Substitutions in a minibinder against a bacterial methyltransferase

The target is a bacterial class I SAM-dependent methyltransferase.

Target sequence: MALLHAQVRIVSVESDKNWIAYLKSWKVIDEATKVKRLEFIWVDIGRTGEWGVPLEMEKKSLFPHYSAQVFEKYTDFDVVFIDGRFRVACFLQTLLHCPKHTKILIHDFNNRPFYHKILEFVEFVDTCDTLAEFKIKDNIDKQRLLALYEEYKYIWE

Starting binder: SKRKRRRRKIIKEFFAILAILLQAGGESKELESVFEFFAKKVEEVFMSSDDDDEDDEIEILVFTDARRRR

Modelled complex:
């Protein structure tokens, strides 16, 4: 058994295989993946451009996998950091699947009003610049949350 | 305590991983502020966890995108 005493584990969701390969060119990243302290989950959403923006609209049916695929495998996260594409969708999936103690951090939250539809489900905890921290409310209406997810699951911003 | 000191060492060892995941190829003060805030929140979770189970893992999920220079 190679990993008997790991204390922190990172799961990284990425949509660009070349970016994953670039990250693995760093020794500390490569070693971390080999001992399973870091796991990349590649999600196929077609070709992507700068900042992971999807370029192939004919593959739109794949887009929700970015926010949802990781939760088919793992749900017990202590911290979720949202700084990719589909941020509202990622937030809503986190609320659906993660335990109540999960800290949720989302980058560029304060300056994007359409993200603010999530506020009914969370308590604001802290902020730094445009980064905000939230805590999941005790009693969230899952039917409303799922309806909102259907509205946002294709929105890559 | 010894336990808290070991946890700080462990989280510092993972800071290099986090820095590369969040800042690879990019250099800005905004990204440094994001990293420092994130690292503080991870440290808060790590310092508040139960000391009784040596096999406990702190699980962190990161959604990021490719950060490219033009």
């Amino acid at each position: 058994m190679a990993l008997l005493h790991a204390q922190v584990r990172i799961v990284s969701v990425e949509s660009d295989k070349n970016w994953i390969a670039y990250l693995k060119s760093w020794k500390v990243i490569d070693e971390a993946t080999k001992v399973k302290r870091l796991e990349f989950i590649w999600v196929d959403i077609g070709r992507t451009g700068e900042w992971g923006v999807p370029l192939e609209m004919e593959k739109k049916s794949l887009f929700p996998h970015y926010s949802a695929q990781v939760f088919e495998k793992y749900t017990d996260f202590d911290v979720v950091f949202i700084d990719g594409r589909f941020r509202v969708a990622c937030f809503l999936q986190t609320l659906l699947h993660c335990p109540k103690h999960t800290k949720i951090l989302i980058h560029d939250f304060n300056n994007r009003p359409f993200y603010h539809k999530i506020l009914e489900f969370v308590e604001f905890v802290d902020t730094c610049d445009t980064l905000a921290e939230f805590k999941i409310k005790d009693n969230i209406d899952k039917q409303r949350l799922l309806a909102l997810y259907e509205e946002y699951k294709y929105i890559w911003e | 305590s010894k336990r808290k000191r070991r946890r700080r060492k462990i989280i510092k060892e993972f800071f290099a991983i986090l820095a590369i995941l969040l800042q690879a190829g990019g250099e800005s003060k905004e990204l440094e502020s994001v990293f420092e805030f994130f690292a503080k929140k991870v440290e808060e979770v790590f310092m508040s966890s139960d000391d009784d189970d040596e096999d406990d893992e702190i699980e962190i999920l990161v959604f990021t995108d490719a950060r490219r220079r033009r």

All structures and effects described here are computed rather than measured, with each outcome resting on how a structure prediction model scores the interface.

1. The starting binder, as the first template, receives F37M+V62E+F63L+R70W. F37 lies against target D126–C128 and L131, V62 touches target F81, F63 fills a target pocket including Y66, V70, F71 and V80, and R70 has no stable partner. Predicted affinity decreases. M37 keeps its neighbours and W70 reaches target E50, but L63 loses those pocket residues and E62 approaches target E14. Lost packing and charge repulsion may both contribute.

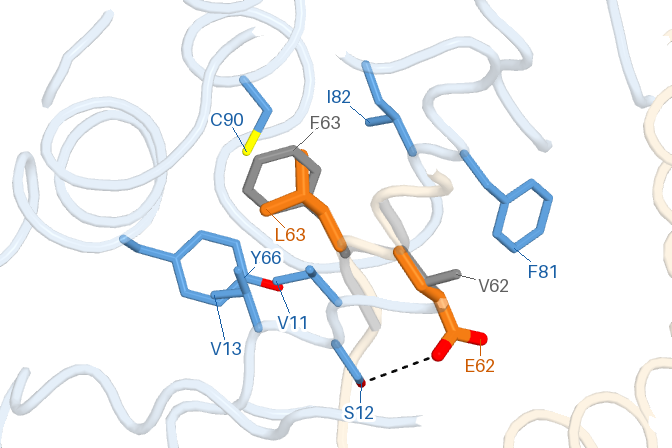
F63L and V62E near target S12, V13, Y66 and F81, with old side chains gray, new ones orange and target residues blue. Throughout, dashed lines are the polar contacts of just the one model drawn; a bond that most other predictions lack is treated as absent in the text.

2. S33R+D56L changes a helix serine with no lasting contact and a strand aspartate that grazes target A6 and Q7. The variant outperforms the template in silico and replaces it. R33 forms a salt bridge with target D129, while L56 rests on target A6 and pairs its backbone with Q7. Either gain could explain the result.

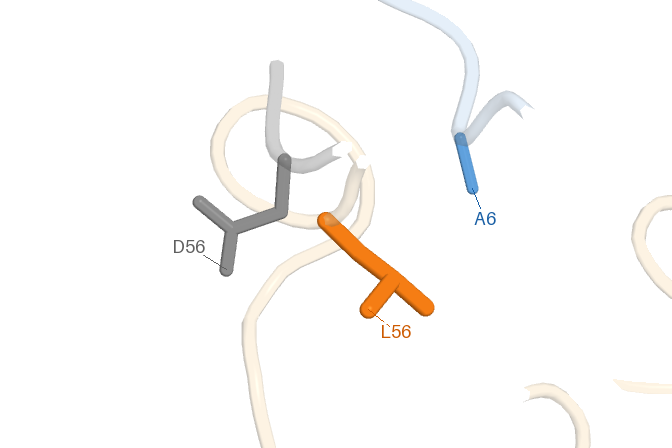
D56L beside target A6.

3. In L22W+L56F, aromatic rings replace the leucines touching target F81 and A6, respectively. This is predicted to weaken binding. W22 additionally reaches target D83, but F56 loses the A6 contact and the backbone bond to Q7, suggesting that a ring fits poorly at this end of the strand.

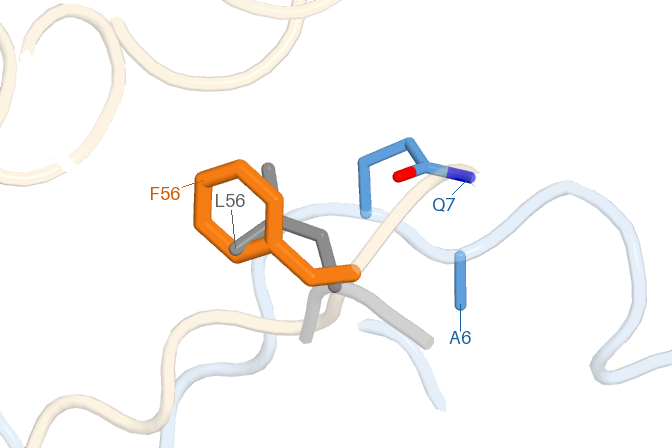
L56F with target A6 and Q7.

4. E59N+L61I+T64G+A66P alters the strand and the following loop. E59 pairs with target R9, L61 sits among target V11, V70, F71, F77 and V80, T64 hydrogen-bonds to target E14, and A66 touches target D16 and W19. Predicted affinity increases, and all four substitutions enter the template. N59 gives up the salt bridge, I61 trades target V11 and F71 for V13, and G64 bonds to the V13 backbone. P66 meets target W19, W51 and G52. Extended strand pairing and a stiffer loop may help, though neither is tested alone.

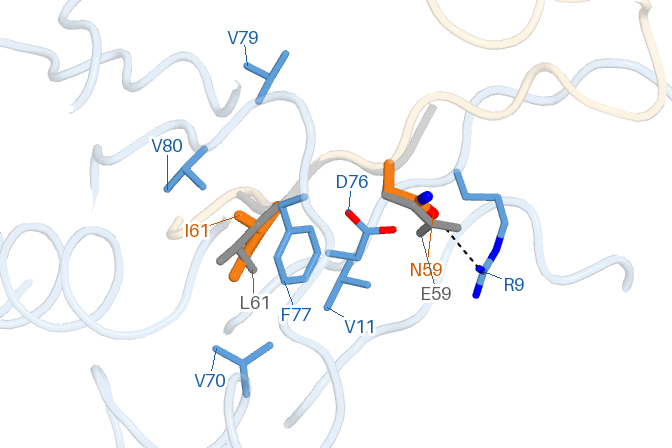
L61I and E59N among target R9, V11, V70, F77 and V80.

5. R33S+D53E replaces the arginine paired with target D129 and a loop aspartate now bonded to the backbone of target A6. The result is inferior by the score. S33 offers D129 only a hydrogen bond, and E53 leaves A6, so either loss may be responsible.

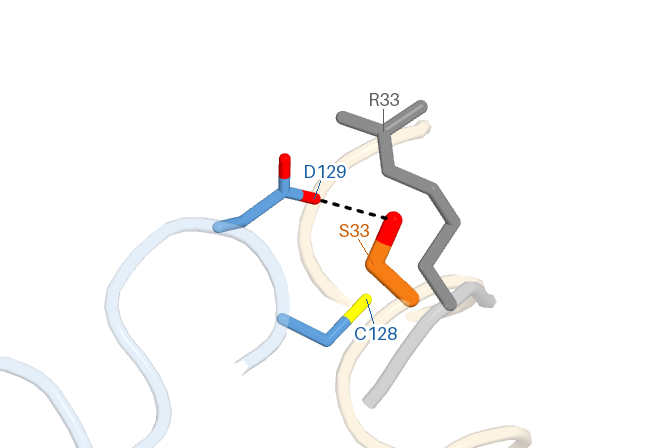
R33S next to target C128 and D129.

6. D50A+R67K involves D50, which has no regular target partner, and R67, which touches target W51 and pairs with D83. It underperforms in silico. A50 remains free, while K67 keeps the salt bridge but shifts to target W19. Charge alone may not replace arginine's flat end group, although binder D53 and R68 also lose contacts.

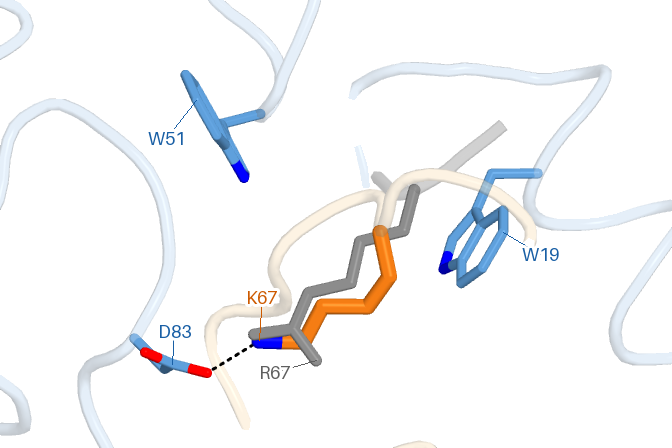
R67K with target W19, W51 and D83.

7. D55E+E57S changes an unengaged loop residue and the glutamate now salt-bridged to target R9. The pair is predicted to weaken binding. E55 finds no partner and S57 only skims the target, making the lost charge pair a likely cause.

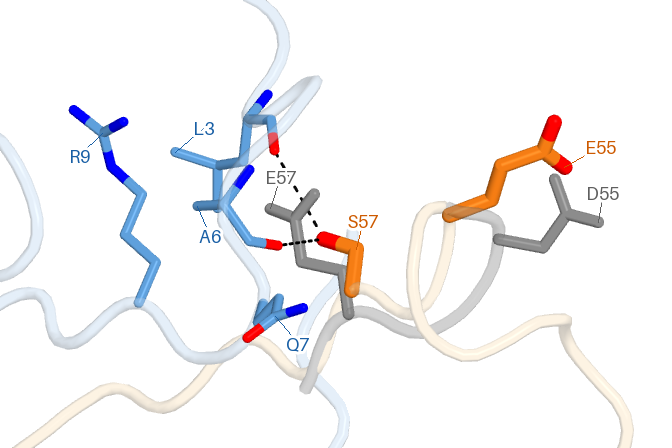
E57S and D55E near target L3, A6, Q7 and R9.

8. Next comes I20L+A24I. I20 leans on target W26, V28 and I29, while A24 touches W26 and bonds through its backbone to target Y22. By the score, this variant is inferior. L20 keeps the same neighbours but I24 disengages, perhaps because this loop has little room for a larger side chain.

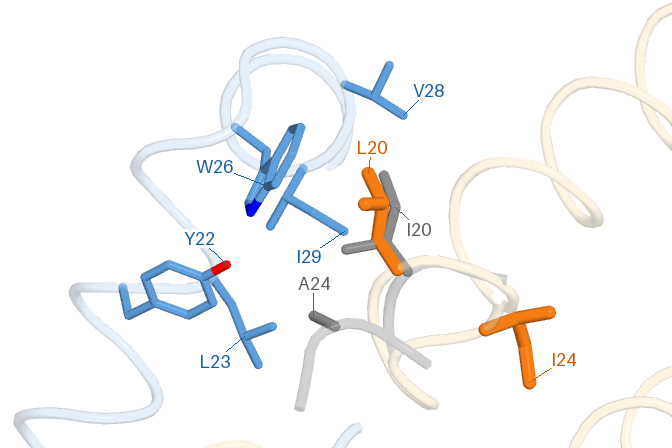
I20L and A24I beside target Y22, W26, V28 and I29.

9. I11T+D53P+L56I+I58M faces the target's N-terminal segment. I11 grazes target V8, while D53, L56 and I58 make backbone bonds along target A6, Q7 and R9. Predicted affinity decreases sharply. T11, P53 and I56 make little or no contact, and M58 keeps its bond to R9 but not Q7. The strand pairing probably frays, in part because proline cannot donate a backbone hydrogen bond.

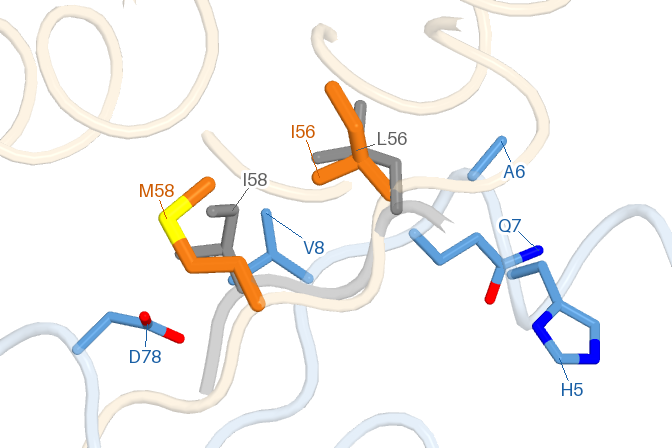
I58M and L56I with target A6, Q7, V8 and D78.

10. F14L+A24E+I60M+R67M spans several sites: F14 touches target V8 and I10, A24 target Y22 and W26, I60 target V79, and R67 target W51 and D83. The design underperforms in silico by a wide margin. L14 and M60 retain their partners, whereas E24 detaches and M67 loses the salt bridge. The two loop substitutions are therefore the likelier causes.

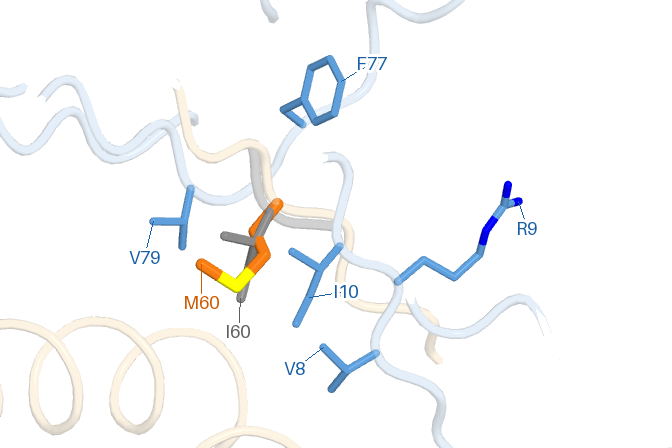
I60M among target V8, R9, I10 and V79.

11. I17V+F38Y+F46V+R67V replaces I17, against target I10 and A32; F38, against target V79, F81 and L105; F46, against target A6–V8; and R67, paired with target D83. Binding is predicted to weaken. V17 loses A32, Y38 exchanges V79 for target L131, and V46 and V67 hardly reach the target. The valines seem too short for these sites.

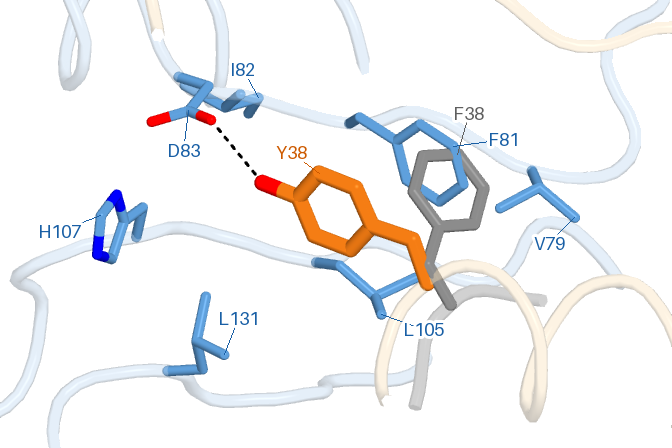
F38Y near target V79, F81, L105 and L131.

12. F37L+F46W+D53N+E57Q changes the rings covering target D126–C128 and A6–V8, along with the acidic residues engaging target A6 and R9. It is far inferior by the score. L37 loses D126 and T127, W46 and N53 both lose A6, and Q57 touches R9 without a salt bridge. These separate losses plausibly add up.

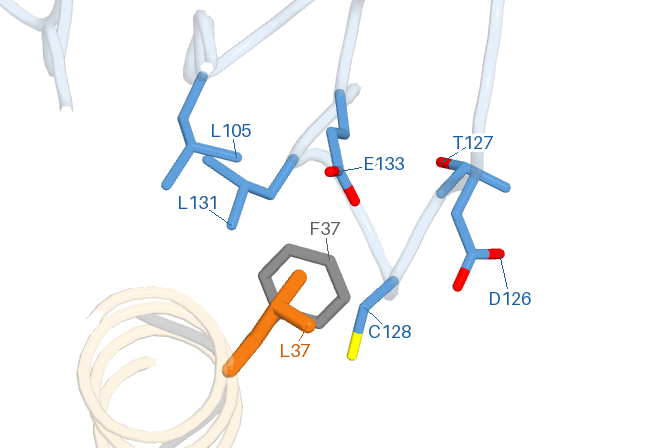
F37L beside target D126, T127, C128 and L131.

13. In V45L+F63H+G64L+R68A, the outgoing V45 brushes target K103, F63 fills its pocket, G64 bonds to target V13 and Y66, and R68 pairs with target D16. Predicted affinity is essentially unchanged, and the template stays. H63 keeps target V13, Y66 and C90 and adds a hydrogen bond to the F81 backbone. L45 settles against K103, L64 trades its bonds for contact with F81, and A68 loses the salt bridge. Gains may offset losses.

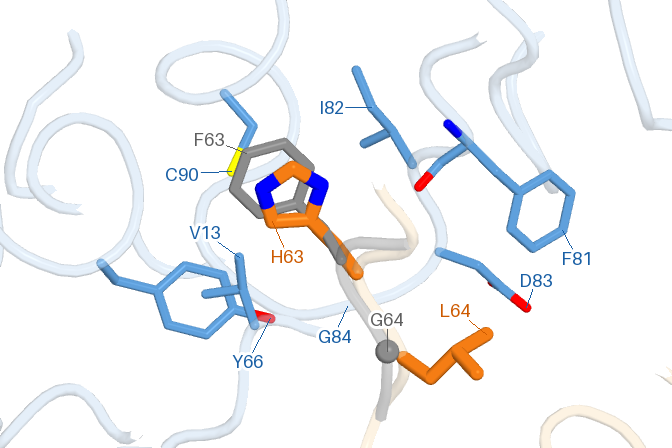
F63H and G64L among target V13, Y66, F81 and C90.

14. F14L+L21E alters the first helix, where F14 covers target V8 and I10, and L21 nestles among target I29, L38 and F40. Predicted affinity decreases. L14 keeps its partners and adds target R37. E21 leaves the hydrophobic cluster and hydrogen-bonds to target S12 near the acidic E14, probably a poor exchange.

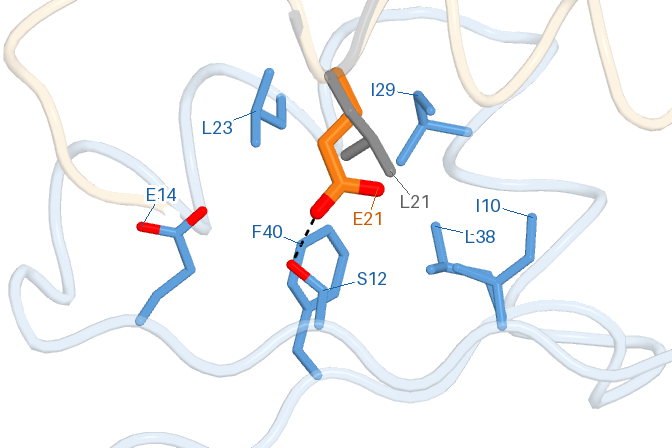
L21E with target S12, E14, I29, L38 and F40.

15. I17W+K41Y replaces the isoleucine touching target I10 and A32 and the lysine bridging target D126 and E133. The variant underperforms in silico. W17 spreads onto target V28, I29 and R37, while Y41 moves to target V79 and K103. The lost salt bridges may outweigh the added contact, or tryptophan may crowd its site.

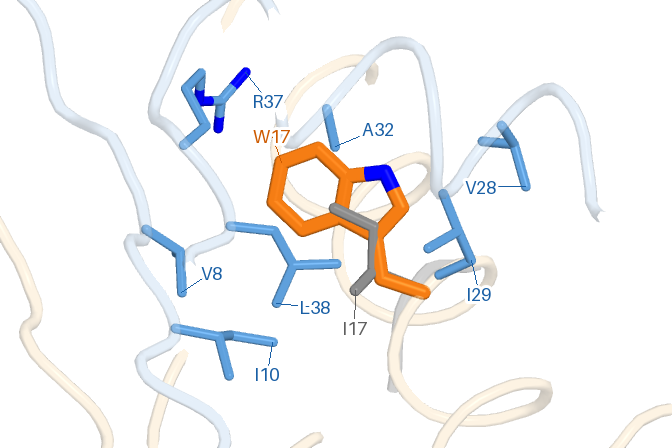
I17W among target I10, V28, I29, A32 and R37.

16. A24L+F46L+I61Y+F63S affects A24 beside target W26, F46 over target A6–V8, and two strand residues facing target V70 and V80. The combination is predicted to weaken binding. Y61 adds target F71, but L24 and L46 largely disengage and S63 keeps only backbone bonds. The new ring apparently cannot make up for the packing lost elsewhere.

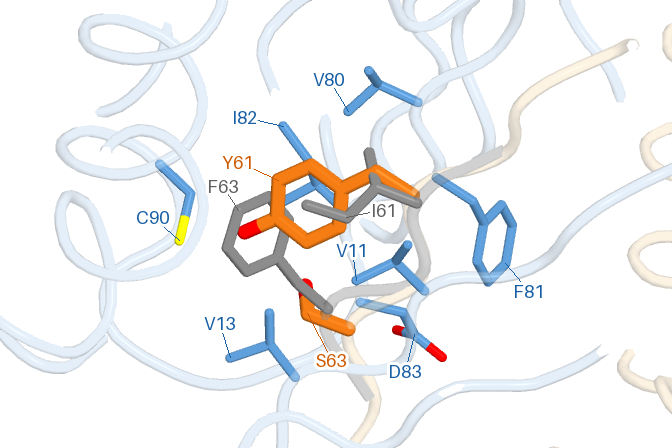
I61Y and F63S near target V13, V80, I82 and C90.

17. I10L+R33N+N59D+F63A changes the binder residues touching target A6, D129, F77 and the Y66 pocket, respectively. Predicted affinity decreases steeply. L10 adds target Q7, N33 holds D129 by a hydrogen bond alone, and D59 pairs with target R9 but sits near the like-charged D78. A63 leaves the pocket unfilled, a likely contributor that this trial does not isolate.

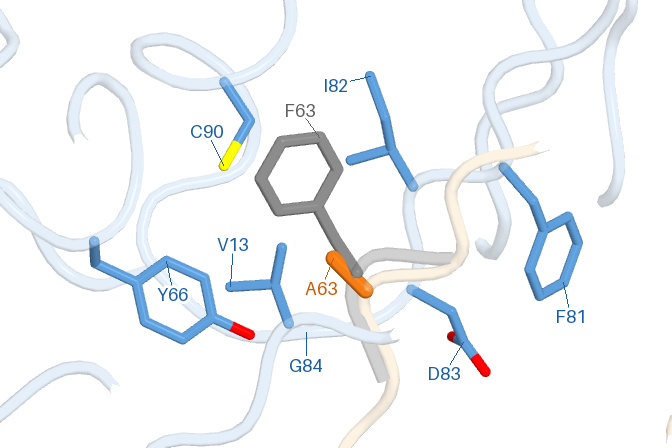
F63A with target V13, Y66, I82 and C90.

The best design is the template from trial 4, which carries S33R+D56L+E59N+L61I+T64G+A66P and is far superior to the starting binder by the score.

Final binder: SKRKRRRRKIIKEFFAILAILLQAGGESKELERVFEFFAKKVEEVFMSSDDDDEDLEINIIVFGDPRRRR

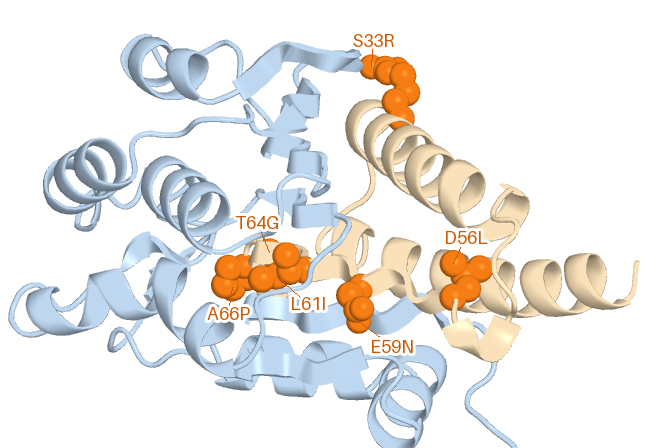
The final complex, with the target pale blue, the binder pale orange and side chains that differ from the start as orange spheres.

Since every trial combines substitutions, preferences at single positions remain inferences. The predictions favor a binder strand, residues 56–64, whose backbone pairs with target Q7–V13 on one side and D78–G84 on the other, with D53 and L56 securing its start. They favor a hydrophobic residue at 61 and a ring at 63, where histidine may substitute for phenylalanine. Around the strand, the favored binder has hydrophobic I17 and L21, phenylalanines at 37, 38 and 46, and a small residue at 24. Its charges complement the target's: R33 meets target D129, K41 target D126 and E133, E57 target R9, and R67 target D83. Designs tend to fare worse in silico when they remove these charge pairs, loosen the strand's start, put a small side chain at 63, enlarge residue 24 or bring an acidic residue near target E14.